# Minibinder design against a Bacillota cupin domain-containing protein

The target is a cupin domain-containing protein from Bacillota.

Target sequence: MRERLEIDRRGKGIHAVKENRTAVDYFIYPEYEIHLNSLPAGAVQEWHYHSEIEEILVVTKGILTCKWKEEGKVRTSRAKEKEIVRVQNSIHTFQNDTEENAEFVVFRFVPDGVDKREQIKKDKKLAEEAEEI

Starting minibinder: MERFKKILDKIREALSKGYTARIFPSADSKVRYVEVNAENFDTFLDLLEDPNADAIFRKVRESPNLLAIVYDEEGNPVEELTS

Modelled complex:
């Protein structure tokens, strides 16, 4: 990581429009990806799963209908603004069965199986202490 | 992506002028596309070779031929490229 704060603008993202009408801006980094998704009214994504990656979605506009398979049954729940969806290893699909656009941010990465909660909690250092000689 | 080298080289040249390009994985349909610029074109090329990239990038890689439309800085189409 560089000792520089960077702001990546929308234009850096690779923009794609998929056949299911999902629009995505892809931001690709060495250790994770961020996707800015727009899912128009009535759009339905394919059923899929991941074996190595984790995806965390944050709904930023509208309502996202989430479906996943659990013990041979299809489960359904809706996520709305500021709610977080963690797909884990589920077989899942997302759809927008409302009449308004839905937007969400996807964070994608490959977890390594190590619990990092303690490392994350203790890594904040105050700049005055770190910057003074 | 050696088989698309000529069209990709032409796209890169256009992007170096500040233009953008929409790349269509099917010349028969403009419903789905990937849009690129000079800043993200190398990342896009890496995604074309990545077997785990999102399906839209695989569809571009596996297309029998590519269509690209180049747009100037005002969003006007200025060139149509085919593989």
């Amino acid at each position: 990581m560089r000792e520089r704060l960077e702001i990546d603008r929308r234009g850096k993202g690779i923009h794609a429009v998929k056949e299911n009408r999902t629009a995505v801006d892809y931001f690709i980094y060495p250790e994770y990806e961020i996707h800015l998704n727009s899912l128009p009214a009535g759009a339905v994504q394919e059923w899929h799963y991941h074996s190595e990656i984790e995806e965390i979605l944050v709904v930023t506009k509208g309502i996202l209908t989430c479906k996943w398979k659990e013990e041979g049954k299809v489960r359904t729940s809706r996520a709305k603004e500021k709610e977080i969806v963690r797909v884990q290893n589920s077989i899942h699909t997302f759809q927008n069965d409302t009449e308004e656009n839905a937007e969400f941010v996807v964070f994608r990465f490959v977890p390594d199986g190590v619990d990092k909660r303690e490392q994350i909690k203790k890594d904040k250092k105050l700049a005055e202490e770190a910057e003074e000689i | 992506m050696e088989r698309f080298k000529k069209i990709l080289d032409k796209i890169r040249e256009a992007l170096s002028k500040g233009y953008t390009a929409r790349i269509f994985p099917s010349a028969d349909s403009k419903v789905r596309y990937v849009e690129v610029n000079a800043e993200n074109f190398d990342t896009f090329l890496d995604l074309l070779e990545d077997p785990n990239a999102d399906a839209i990038f695989r569809k571009v890689r596996e297309s029998p031929n590519l269509l690209a439309i180049v747009y100037d800085e005002e969003g006007n189409p200025v060139e149509e490229l085919t593989s």

All structures and outcomes here are computed predictions, and none has been measured in an experiment.

## Round 1: S29N

S29N leaves predicted binding essentially unchanged. The binder's loop residue Ser29 has no consistent contact with the target, whereas the longer Asn forms a hydrogen bond to target Glu19. The bond brings no evident benefit, perhaps because water serves these polar groups equally well. The starting design remains the parent.

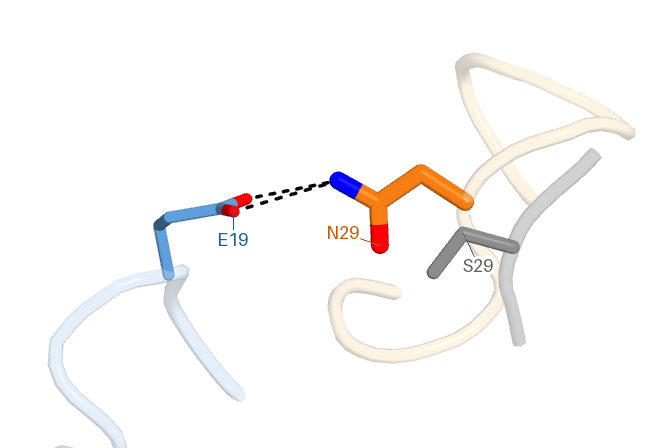
S29N beside target Glu19, with the old side chain in gray, the new one in orange and the target in blue. Each close-up shows one of several predicted models, with close polar atoms joined by dashes; the description keeps to bonds found in a majority of the models.

## Round 2: D54Y

D54Y is predicted to weaken binding. In a binder loop, Asp54 forms a salt bridge with target Lys18, and both touches and hydrogen-bonds to target Tyr26. Tyr gives up those polar bonds, lying against target Tyr26, Ile28 and Glu33 and hydrogen-bonding to the last.

Binder Lys30 and Arg32 gain backbone bonds, but Asn40 loses its bond to target Lys12 and Thr43 leaves target Ile28. A small acid seems to fit here better than a bulky ring, and the mutation is dropped.

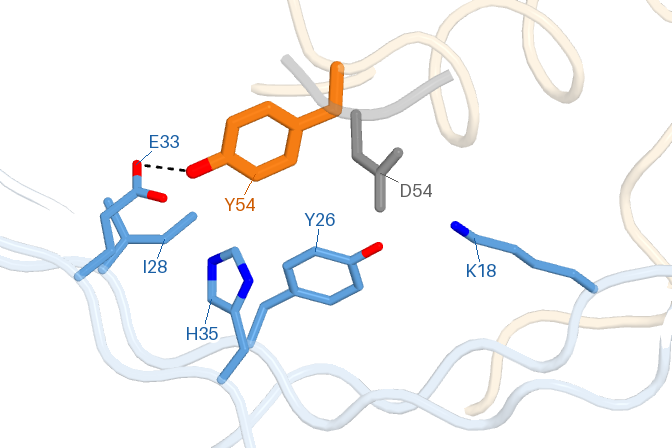
D54Y with target Lys18, Tyr26, Ile28 and Glu33.

## Round 3: E35Q and A55D

With E35Q and A55D together, the modelled interface is about as good as the parent's. Binder residue 35, in strand 2, pairs with target His15 through the backbone, which Gln does as readily as Glu. Residue 55, in helix 3, makes no lasting target contact as Ala or Asp. The parent stays the same.

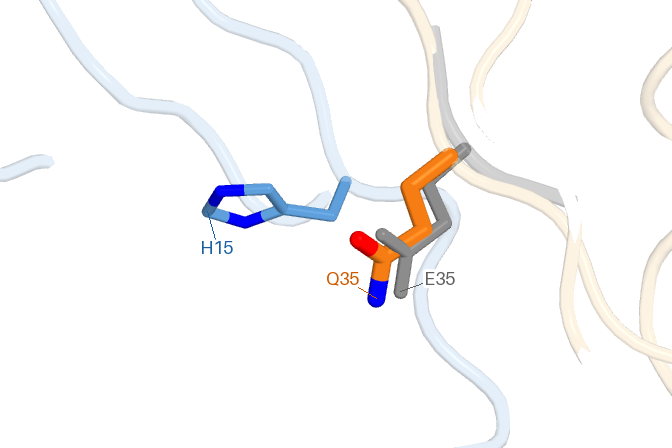
E35Q next to target His15.

## Round 4: K10R

K10R makes no real difference to predicted binding. The swap preserves a positive charge in binder helix 1, where neither side chain engages the target. Binder Asn40 picks up a hydrogen bond to the backbone of target Gly11, to no apparent effect. Lys10 stays.

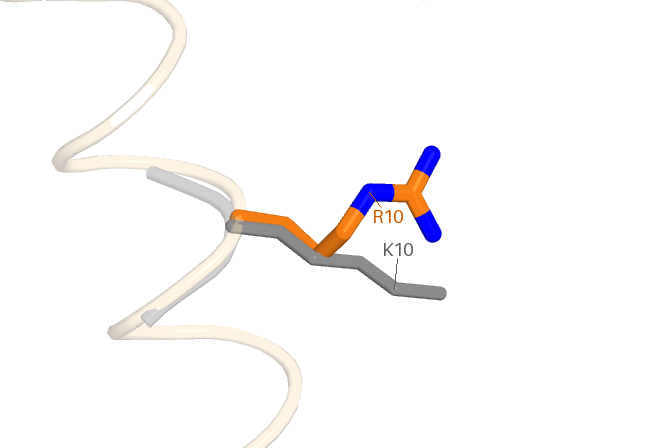
K10R, with no target residue near enough to be drawn.

## Round 5: F44W

The F44W variant is expected to be a weaker binder. Phe44, in binder helix 2, only grazes target Ile14. Trp makes fuller contact with it, but neighboring binder Thr43 loses target Ile28. The larger ring may nudge the helix out of position, and it is not kept.

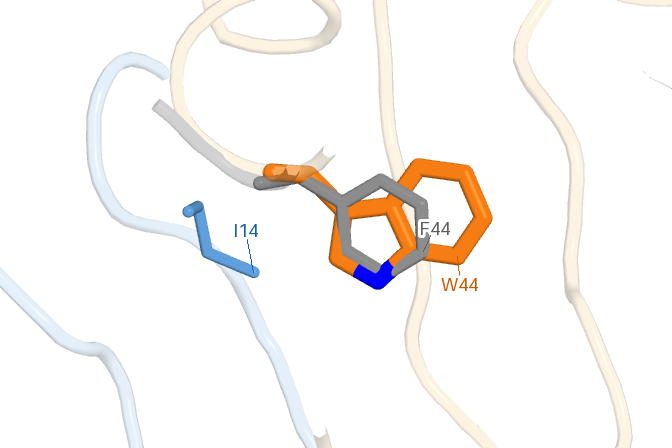
F44W beside target Ile14.

## Round 6: F57Y

F57Y is predicted to impair binding severely. Phe57, in binder helix 3, rests against target Ile14 and Tyr26, and so does Tyr, so the contacts alone do not explain the loss. One possibility is that the added hydroxyl lands in nonpolar surroundings without a hydrogen-bonding partner. The parent keeps Phe57.

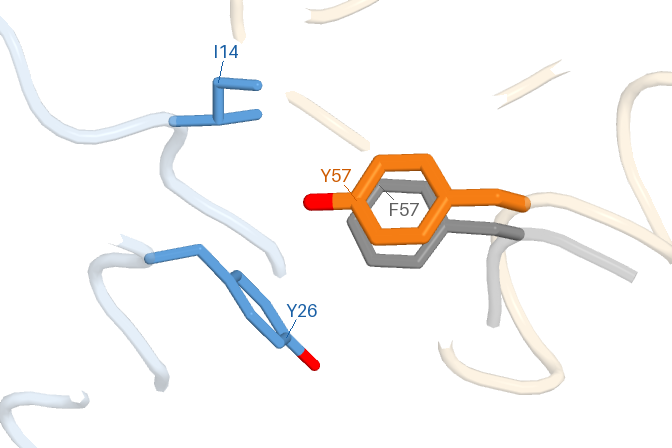
F57Y with target Ile14 and Tyr26.

## Round 7: F44S

The modelled interface deteriorates sharply with F44S. The binder can no longer be placed reliably on the target, although Phe44 has only a glancing contact with target Ile14 to lose. Taken with round 5, this suggests that Phe44 supports the binder's own structure around helix 2, with Ser too small and polar and Trp too large. The mutation is discarded.

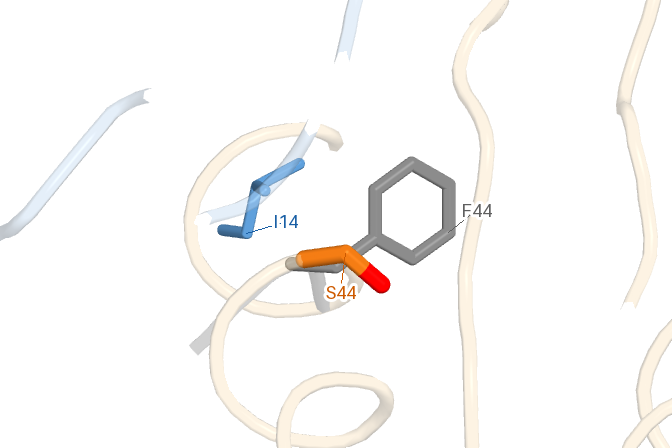
F44S near target Ile14.

## Round 8: R32N and F57L

R32N combined with F57L is predicted to weaken binding. Binder Arg32, in a loop, lies along target Lys18 and forms a salt bridge with target Glu19. Asn touches both but cannot make the bridge, which binder Lys59 now supplies. Binder Glu35 also settles against target His15.

Leu57 loses the hold that Phe has on target Ile14 and Tyr26. That is a plausible cause, but the two mutations cannot be separated here. Neither is carried forward.

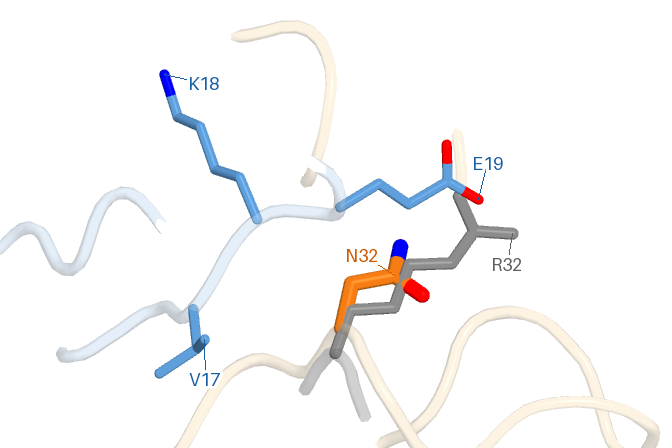
R32N with target Val17, Lys18 and Glu19.

## Round 9: E39M and N40D

E39M and N40D together give what is expected to be a much weaker binder, with no dependable placement on the target. Both sit in binder helix 2. In the parent, Glu39 leans on target Lys12, while Asn40 hydrogen-bonds to the backbone of target Lys12 and Gly13 and touches Ile14.

Met removes a negative charge beside a lysine, and Asp lacks the amide NH₂ that can donate to backbone carbonyls. Either change could be responsible, and both are dropped.

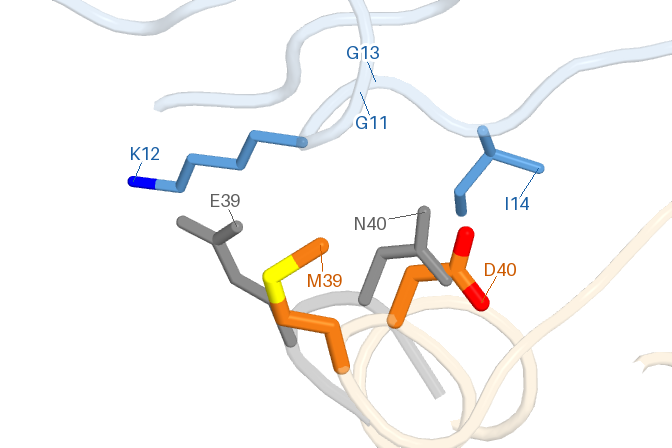
E39M and N40D with target Gly11, Lys12, Gly13 and Ile14.

## Round 10: I56F

I56F is predicted to impair binding. Ile56, in binder helix 3, sits against target Ala16, and Phe extends to target Lys18 and Tyr26 as well. Binder Asp54 gains a salt bridge with target Arg108 but loses its hydrogen bond to Tyr26, and binder Phe57 comes off target Ile14. The ring appears to win its contacts at its neighbors' expense, so Ile56 stays.

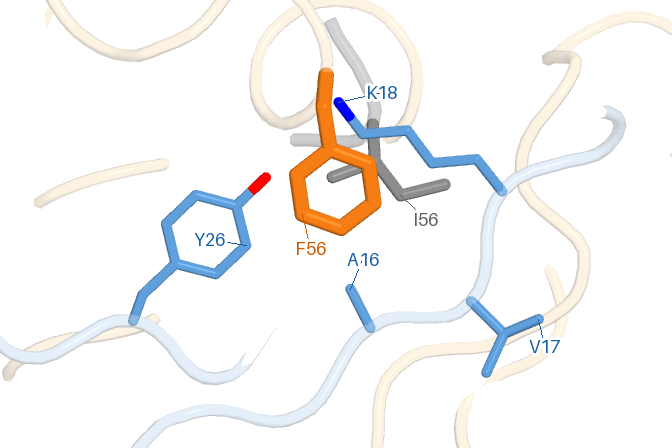
I56F with target Ala16, Val17, Lys18 and Tyr26.

## Round 11: F44L and I56L

The modelled interface deteriorates when F44L is paired with I56L. Binder Leu44 meets target Ile14 more fully than Phe does, and Leu56 reaches target Lys18 in addition to Ala16. Binder Lys30 and Arg32 gain backbone bonds to target Glu19 and Val17, while binder Asp54 loses its salt bridge with Lys18.

Shape may matter more than added contact at these sites, though neither mutation can be blamed individually. The parent is unchanged.

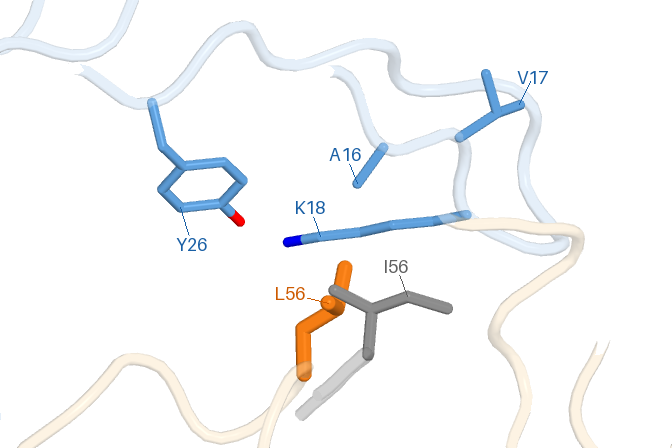
I56L with target Ala16, Val17, Lys18 and Tyr26.

## Round 12: I7F and A55D

I7F with A55D is predicted to improve binding. Neither binder position, in helices 1 and 3 respectively, holds a contact with the target before or after, so the effect is presumably indirect. Binder Lys30 and Arg32 now pair through their backbones with target Glu19 and Val17. Arg32 moves from target Lys18 onto Val17 and loses its salt bridge with Glu19, and binder Asp54 loses its bridge with Lys18.

The same backbone bonds appear in rounds 2 and 11, so they alone do not explain the gain. Round 3, where A55D is part of a neutral pair, hints at a role for Phe7 without isolating it. This double mutant becomes the parent.

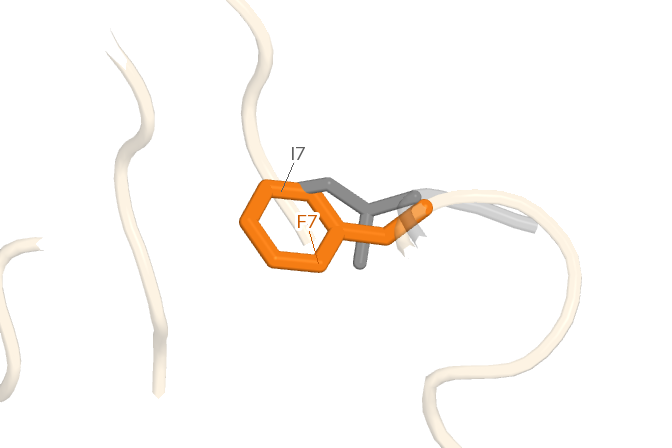
I7F, which has no target residue close enough to be shown.

## Round 13: N40S

N40S is predicted to weaken binding greatly. Binder Asn40 hydrogen-bonds to the backbone of target Lys12 and Gly13 and lies against Ile14, whereas the shorter Ser only brushes them. Farther off, binder Arg32 loses a bond to the backbone of target Glu19, and binder Ile56 leaves target Tyr26. The reach and amide group of Asn seem to anchor this end of the interface, and Asn40 is retained.

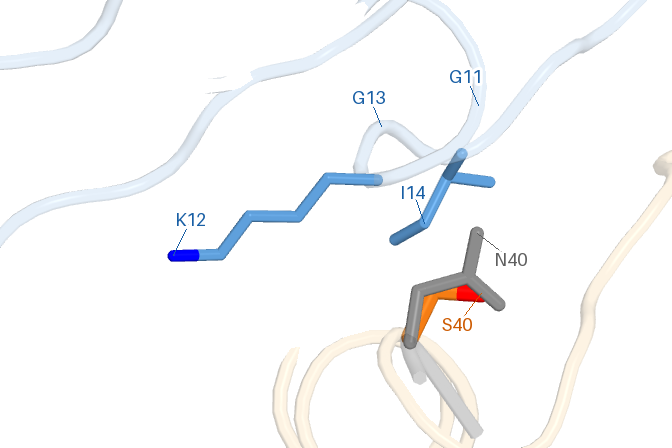
N40S with target Gly11, Lys12, Gly13 and Ile14.

## Round 14: R32V

The R32V variant is expected to be a stronger binder. In the current parent, binder Arg32 touches target Val17 and bonds to the backbones of Val17 and Glu19. Val instead nestles against target Lys18 and Glu19. Salt bridges form from binder Asp54 to Lys18 and from binder Lys59 to Glu19, and binder Tyr33 gains contact with target His15.

In exchange, binder Lys30 loses its backbone bond and Ile56 withdraws from target Lys18 and Tyr26. A compact nonpolar side chain may suit the carbon stems of Lys18 and Glu19 while leaving their charged tips free for other partners. R32V joins the parent.

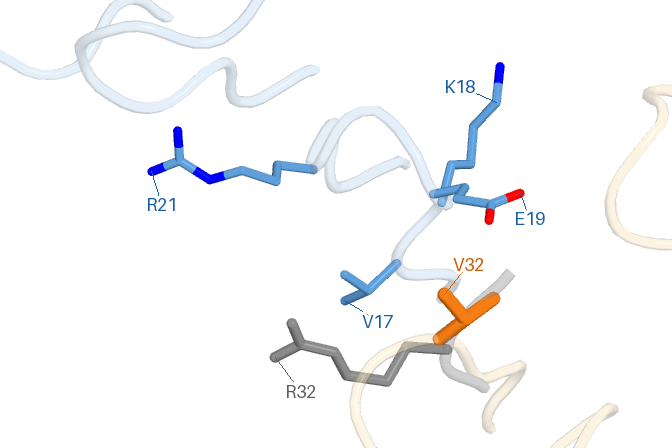
R32V with target Val17, Lys18, Glu19 and Arg21.

## Round 15: E35Q

On its own, E35Q leaves the modelled interface about level with the parent's. The backbone hydrogen bond from binder strand 2 to target His15 persists, and the side-chain charge appears to matter little, consistent with round 3. Glu35 stays.

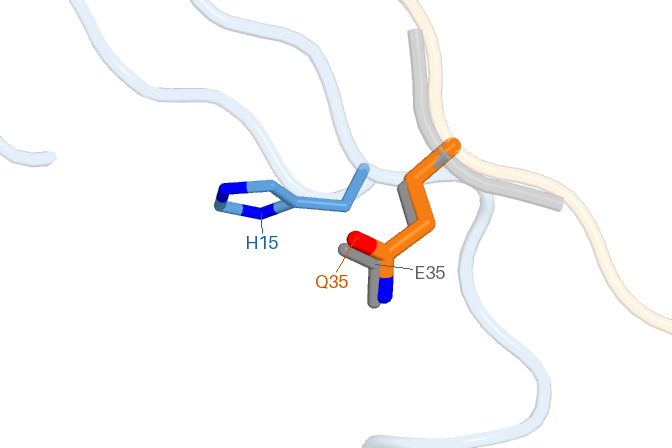
E35Q beside target His15.

## Round 16: L47M

Predicted binding holds roughly steady with L47M. Leu and Met at this position in binder helix 2 both contact target Ile28, which seems to accept either similarly sized nonpolar side chain. The parent keeps Leu47.

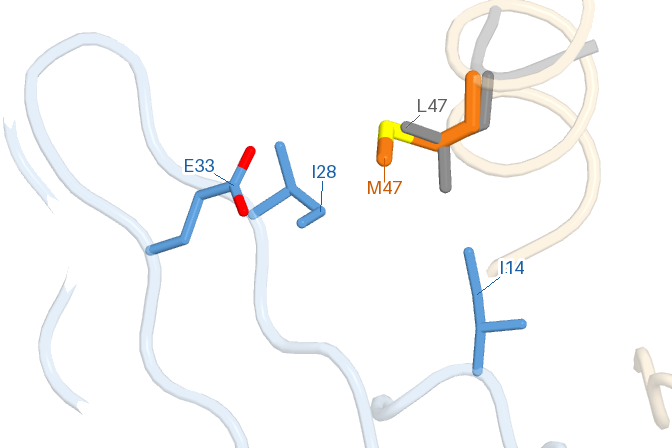
L47M with target Ile14, Ile28 and Glu33.

## Final design

The best design is the one from round 14, carrying I7F, R32V and A55D. It is predicted to bind more strongly than the starting design, and its interface is modelled with confidence.

Final sequence: MERFKKFLDKIREALSKGYTARIFPSADSKVVYVEVNAENFDTFLDLLEDPNADDIFRKVRESPNLLAIVYDEEGNPVEELTS

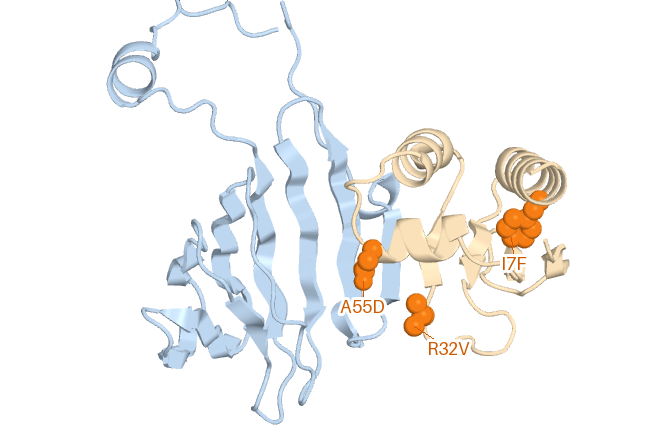
The final complex, with the target in pale blue, the binder in pale orange and the side chains that differ from the start as orange spheres.

## What this target wants from a binder

The predictions favor a binder strand that pairs with the target's backbone, here Tyr33 with target Val17 and Glu35 with target His15. Position 35 takes Glu or Gln. At one end, binder Asn37 and Asn40 hydrogen-bond to the target backbone from Gly11 to Gly13, with Glu39 against target Lys12. Asn is strongly favored over Ser at 40, and the E39M and N40D pair is best avoided.

Target Ile14, Ala16, Tyr26 and Ile28 call for closely fitted, mostly nonpolar partners: binder Thr43, Leu or Met at 47, Ile56 and Phe57. Binder Phe44 is preferred despite its slight contact. Around target Lys18 and Glu19, the predictions favor a compact Val32 with complementary charges nearby, from Asp54 and Lys59. Away from the interface, Phe7 and Asp55 are favored as a pair.

The changes to avoid are added bulk at binder positions 44, 54 and 56, Ser at 44 and a ring hydroxyl at 57. Extra contacts do not reliably improve predicted binding, especially when they displace existing ones.